A tyrosine on a beta strand sits at the centre of this site on a bacterial GIY-YIG nuclease family protein, with helices to either side. The binder is a nanobody whose CDR3 loop pairs with that strand, backbone to backbone, while its CDR2 loop lies against a neighbouring helix.

Target sequence: MYYVYILQRKRNSHFYIGYTNNLKKRVKQHQRKDQSRLIYYEAYLSEKIARIRERRLKHYGSAWRALRKRIGA

Starting nanobody: QVQLVESGGGVVQPGRSLRLSCAASGSVSSIGVMGWYRQAPGKQRELVASITILIDLTNYADSVKGRFTISRDNSKNTMYLQMNSLKPEDTAVYYCYANLKLGPHVVSLLGNIYWGQGTQVTVSS

Co-folded model of the target and the binder:
Amino acid sequence: MYYVYILQRKRNSHFYIGYTNNLKKRVKQHQRKDQSRLIYYEAYLSEKIARIRERRLKHYGSAWRALRKRIGA
Amino acid sequence: QVQLVESGGGVVQPGRSLRLSCAASGSVSSIGVMGWYRQAPGKQRELVASITILIDLTNYADSVKGRFTISRDNSKNTMYLQMNSLKPEDTAVYYCYANLKLGPHVVSLLGNIYWGQGTQVTVSS
């Protein structure tokens, strides 16, 4: 499984969008560095599809705005 | 829909242990996250512990790390909170909660929250 995920930093409420093939490990790595919480993820069978999704979200454009509205972020 | 029933609360002395249970029924395959919140008198409800089921990721409030353990029995659709070394400041109503998945592989930890009725935990001498 390949994951596209969103963290929210407690300190400033900023969002981080990432990609990983091991979501549990990656979230724990982030939490060691700061007080972040996982707020959303999508799992894909295809690495290619997951990386395309991550890139579209990281542009912080219409895909990101639509996702924020859908999840209430 | 999902129904959540807590049990295991009570009155205990400081330093003792309790185990809370939360039995889930209904559309349990749709649950993406389960966990516990607590609310002390005059305070806001705060997250205690959670588990993101698909990836088996646990999270704990700093105030309970090392003392509390969240776990699940998949065969019984039941979640547990093992509370060790209880302190008077752990006194609260403990609520089981669940978030539903947005799809088979899409999980939001925001919104779509179902709550149990709560179970009282009182830690006092």

Numbering is sequential along each chain, not by an antibody scheme. Every structure and outcome here is a computational prediction, and none comes from an assay.

The first variant carries G111N, at a CDR3 glycine with no steady hold on the target. In the presence of G111N, predicted binding appears essentially unaffected. The asparagine hydrogen-bonds to the backbone of target Arg70 and rests against Ile71, but new contacts need not bring a net gain. The starting nanobody remains the working design.

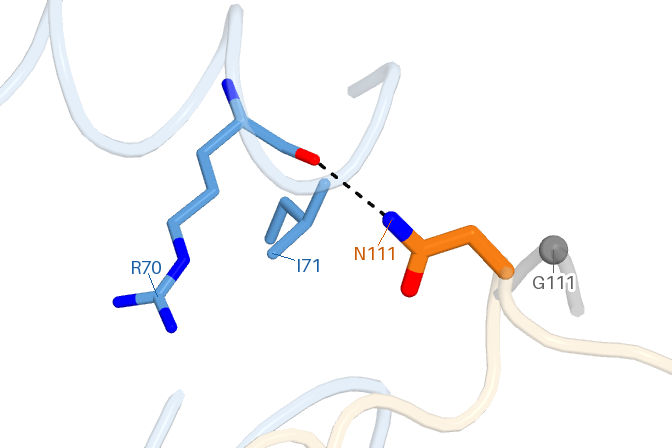
G111N beside target Arg70 and Ile71, with the old residue gray, the new one orange and the target's residues blue. In every panel, a dashed line is a polar contact in that particular model; the description keeps to bonds found in a majority of the models.

In CDR2, I55V and L57S shorten an isoleucine touching target Tyr3 and Leu23 and a leucine touching target Val27 and Lys28. There is reason to expect that the pair makes binding much weaker. No reliable complex emerges, perhaps because too much hydrophobic surface is lost.

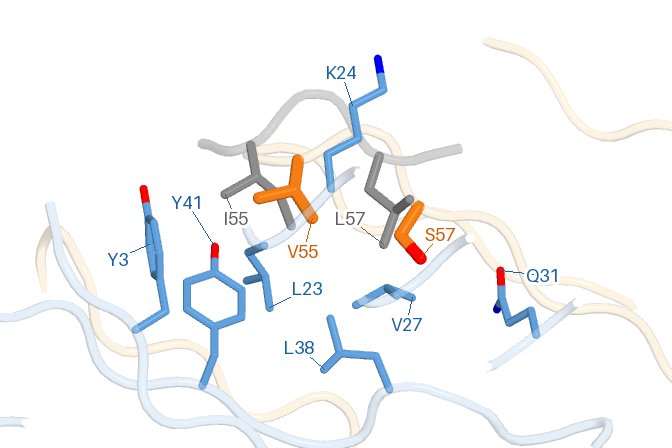
I55V and L57S near target Tyr3, Leu23, Lys24 and Val27.

T52L replaces a CDR2 threonine that grazes target Tyr41, and S108V a CDR3 serine lying against target Ile71. The double mutant is predicted to bind far less avidly than the working design. Its placement is uncertain, and either larger side chain could be crowding the interface.

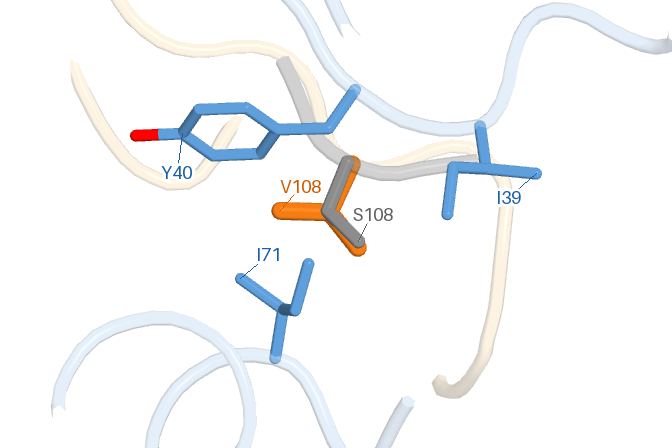
S108V near target Ile39, Tyr40 and Ile71.

H105G removes a CDR3 histidine that touches target Met1 and Ala43 and pairs with the Ala43 backbone. With H105G, computed binding holds about steady. The backbone hydrogen bond survives while the packing disappears, suggesting that the ring is dispensable. The working design stays as it is.

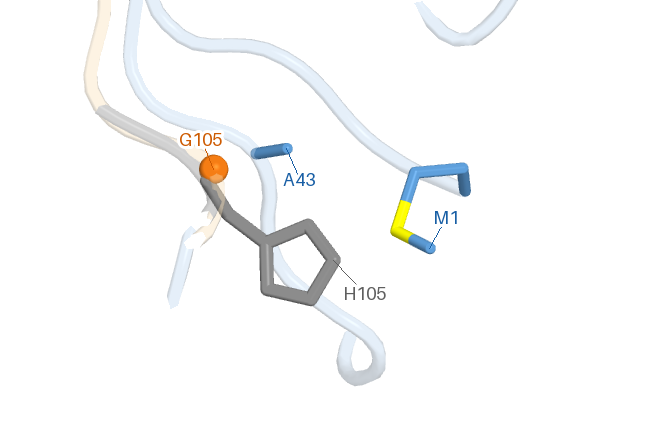
H105G beside target Met1 and Ala43.

H105Y puts tyrosine at that same position, while L110R replaces a CDR3 leucine resting on target Ile39 and Ala73. In their presence, predicted binding appears diminished. The tyrosine reproduces the histidine's contacts. The arginine keeps the leucine's and bonds to the backbone of target Gly72, but approaches target Arg37, so charge repulsion may contribute.

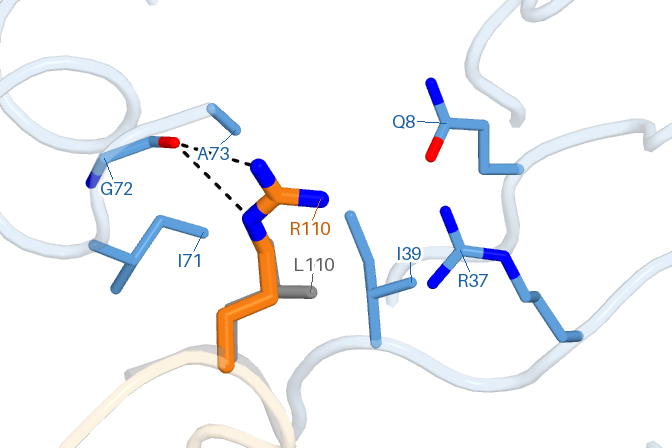
L110R near target Arg37, Ile39, Gly72 and Ala73.

S108Y, on its own, swaps the serine against target Ile71 for an aromatic residue. There is reason to expect much weaker binding. The nanobody finds no dependable position, as also happens in the variant containing S108V, which suggests there is little room here.

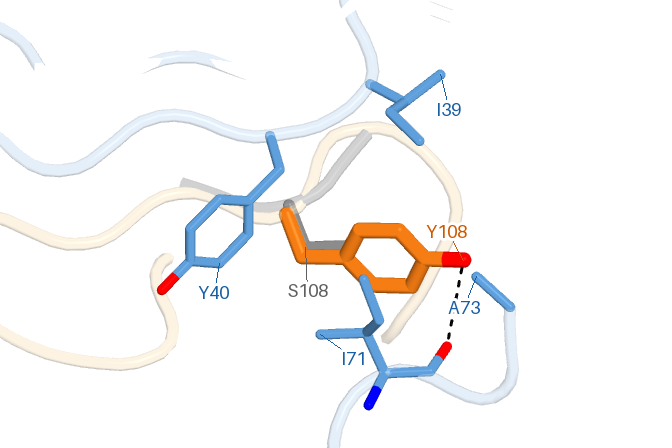
S108Y among target Ile39, Tyr40, Ile71 and Ala73.

T52I and L110R change the threonine near target Tyr41 and the leucine on target Ile39 and Ala73. This mutant is expected to bind less avidly than the working design. The isoleucine meets target Leu38 and Tyr41, while the arginine bonds to target Gln8 and the Gly72 backbone but leaves Ile39. Both variants containing L110R lose ground, hinting that a charge suits this nonpolar spot poorly.

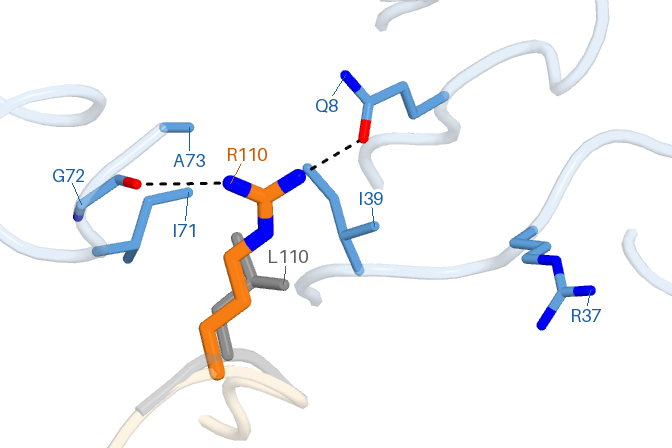
L110R near target Gln8, Arg37, Ile39 and Gly72.

Next, T52I is paired with G111N, altering the threonine that skims target Tyr41 and the glycine that has no steady partner. Modelled binding improves, and both edits enter the working design. Binder Ile52 brushes target Leu38 and Tyr41, and binder Asn111 again engages target Arg70 and Ile71. Binder Leu110 also gains target Ile71, while binder Leu109 loses target Leu38. Since G111N alone is neutral, T52I seems to help, though it may need the asparagine to do so.

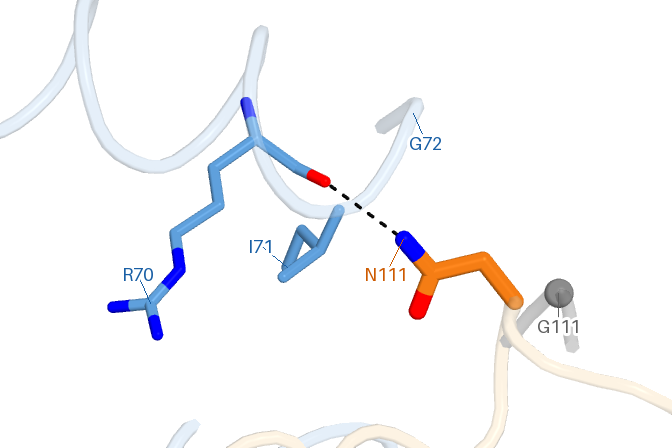
G111N beside target Arg70, Ile71 and Gly72.

L57R and N59R replace the CDR2 leucine now lying across target Lys24, Val27 and Lys28 and an asparagine hydrogen-bonded to target Gln31. With both arginines present, predicted binding appears greatly diminished. No trustworthy arrangement results, plausibly because the positive charges face a helix already rich in lysine.

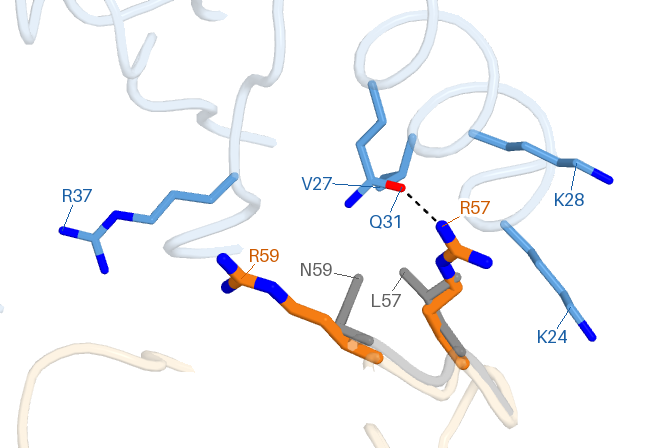
L57R and N59R near target Lys24, Val27, Lys28 and Gln31.

L57T shortens the same leucine, and L102I reshapes a CDR3 leucine that leans on target Arg70. There is reason to expect that together they weaken binding greatly. The isoleucine retains that contact and adds a backbone hydrogen bond, but the threonine scarcely reaches target Lys24 and Lys28. The bond to target Gln31 also disappears. Poorer coverage of this helix is the likelier cause, although neither edit is tested alone.

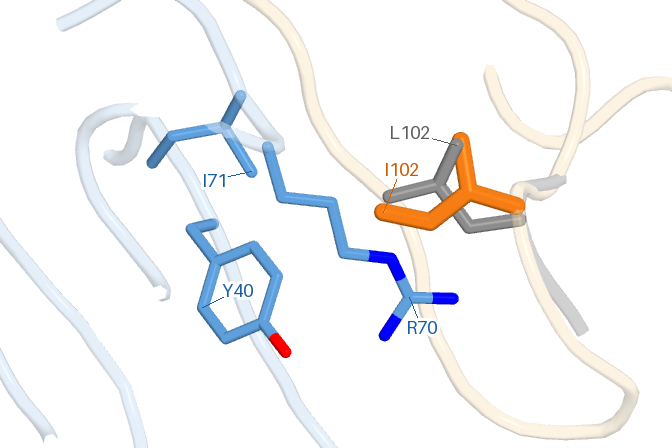
L102I near target Tyr40, Arg70 and Ile71.

L102D and N111K put charges in place of the leucine on target Arg70 and the asparagine bonded to its backbone. The mutant is predicted to bind much less avidly than the working design. The lysine preserves the asparagine's contacts, whereas the aspartate forms no salt bridge with target Arg70 and only grazes Tyr40. Lost nonpolar packing may be responsible.

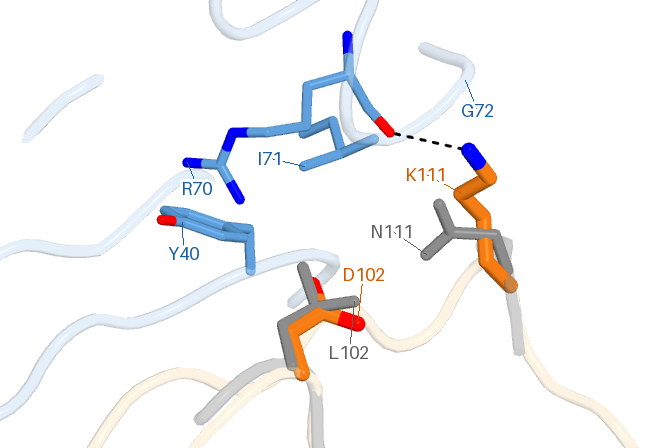
N111K and L102D around target Tyr40, Arg70 and Ile71.

H105G returns, removing the ring against target Met1 and Ala43 from a binder that now has Ile52 and Asn111. This time computed binding improves over the working design, and the edit is kept. Again only the backbone bond to target Ala43 remains at this position, and binder Leu110 loses target Ile71. These contacts do not explain the gain, but an edit's effect evidently can depend on its background.

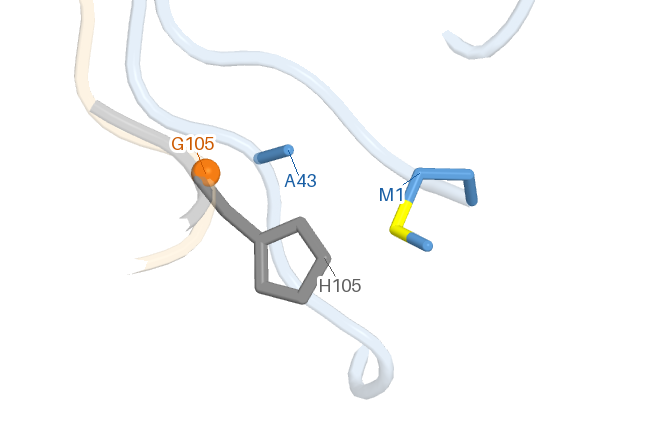
H105G next to target Met1 and Ala43.

V106Y and V107L enlarge two CDR3 valines, the first touching target Tyr40 and Glu42, the second packed and backbone-paired with target Tyr41. In their presence, modelled binding appears diminished. The leucine keeps its contacts, but the tyrosine loses target Tyr40, and binder Ile52 and Leu102 part from target Tyr41 and Arg70, respectively. Compact valines, which favor strands, may simply fit better.

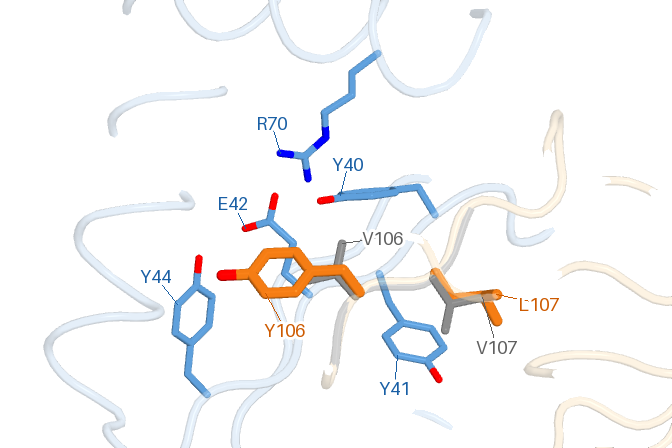
V106Y and V107L along target Tyr40, Tyr41 and Glu42.

V107I adds just one carbon to the valine paired with target Tyr41. There is reason to expect weaker binding. The contacts are unchanged and offer no explanation, though a tight space would fit the results with both isoleucine and leucine.

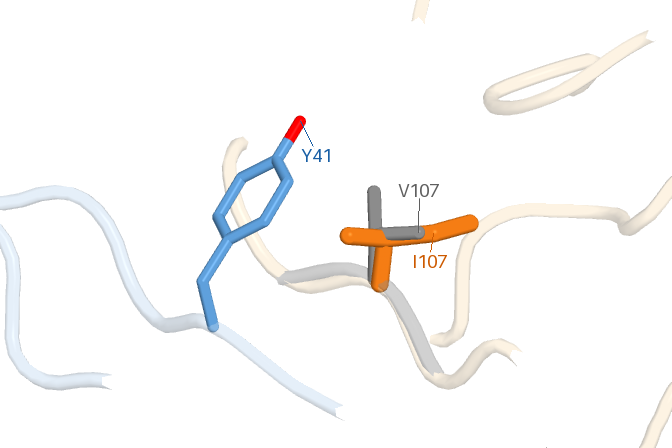
V107I beside target Tyr41.

N111W replaces the asparagine that bonds to the backbone of target Arg70 and touches Ile71. The N111W mutant is expected to bind far less avidly than the working design. Tryptophan lies against both residues but loses the hydrogen bond. Glycine also lacks that bond at little cost, so the ring's bulk is probably part of the problem.

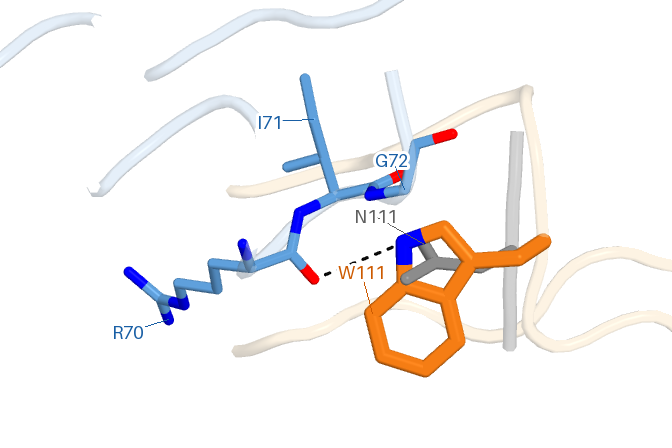
N111W near target Arg70, Ile71 and Gly72.

L54E changes a CDR2 leucine resting on target Tyr41, and G103T a CDR3 glycine without a steady contact. Predicted binding improves, and both edits join the working design. The glutamate packs against and hydrogen-bonds to target Tyr3 and Tyr41, the threonine lightly touches target Arg70, and binder Leu110 regains target Ile71. A carboxylate is a good partner for tyrosine hydroxyls, which could explain the gain, but the two edits cannot be separated.

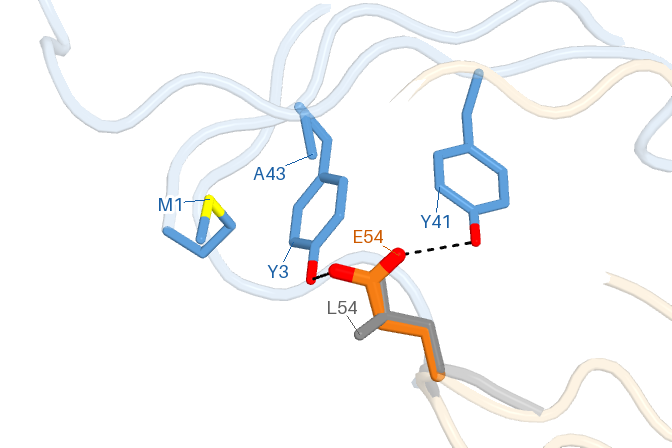
L54E among target Met1, Tyr3, Tyr41 and Ala43.

S108T and L109F enlarge the serine on target Ile71 and the CDR3 leucine packed and backbone-paired with target Ile39. In the presence of both, computed binding appears sharply diminished. The threonine keeps its contact and the phenylalanine spreads across target Leu38 through Tyr41, yet binder Glu54 and Leu110 lose packing against target Tyr3 and Ile71, respectively. The added bulk may unsettle the surrounding fit.

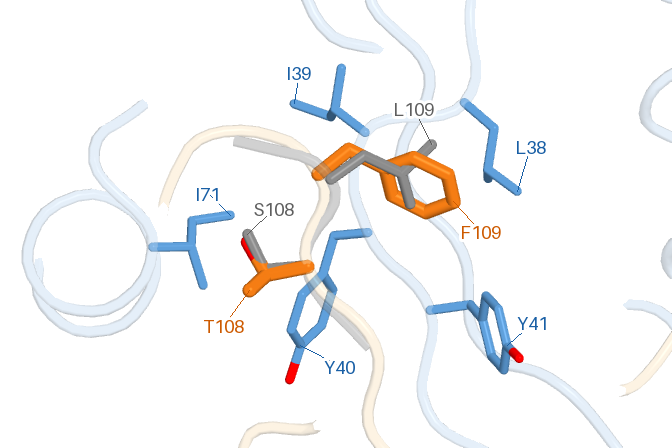
L109F and S108T near target Leu38, Ile39, Tyr40, Tyr41 and Ile71.

The best design overall carries T52I, L54E, G103T, H105G and G111N. It is predicted to bind far better than the starting nanobody, and its interface is modelled with confidence.

Final sequence: QVQLVESGGGVVQPGRSLRLSCAASGSVSSIGVMGWYRQAPGKQRELVASIIIEIDLTNYADSVKGRFTISRDNSKNTMYLQMNSLKPEDTAVYYCYANLKLTPGVVSLLNNIYWGQGTQVTVSS

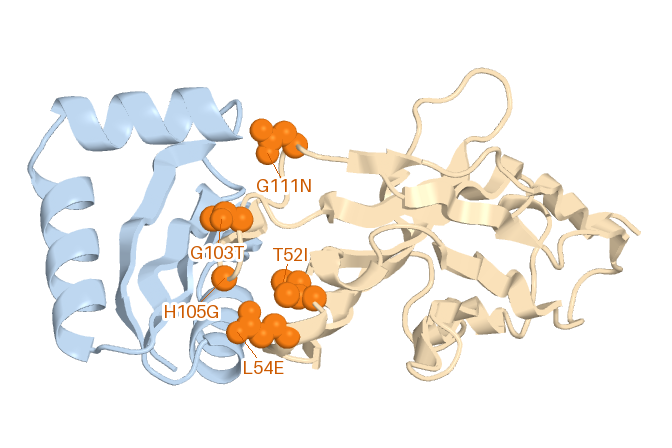
The final complex, with the target pale blue, the binder pale orange and side chains that differ from the start as orange spheres.

The predictions favor a binder whose positions 105, 107 and 109 pair through the backbone with target Ala43, Tyr41 and Ile39. Along this stretch they prefer glycine at 105, valines at 106 and 107, a small serine at 108 and leucines at 109 and 110. Binder Leu102 and Asn111 meet target Arg70, one by nonpolar packing and the other by a hydrogen bond.

In CDR2, they favor isoleucine at 52 against target Tyr41, glutamate at 54 reaching target Tyr3 and Tyr41, and full-sized hydrophobic side chains at 55 and 57 along the helix, with binder Asn59 bonded to target Gln31. They argue most directly against extra bulk at binder positions 107, 108 and 111. On the less certain evidence of paired edits, they also discourage shortening 55 or 57, placing arginine at 57, 59 or 110, and placing aspartate at 102.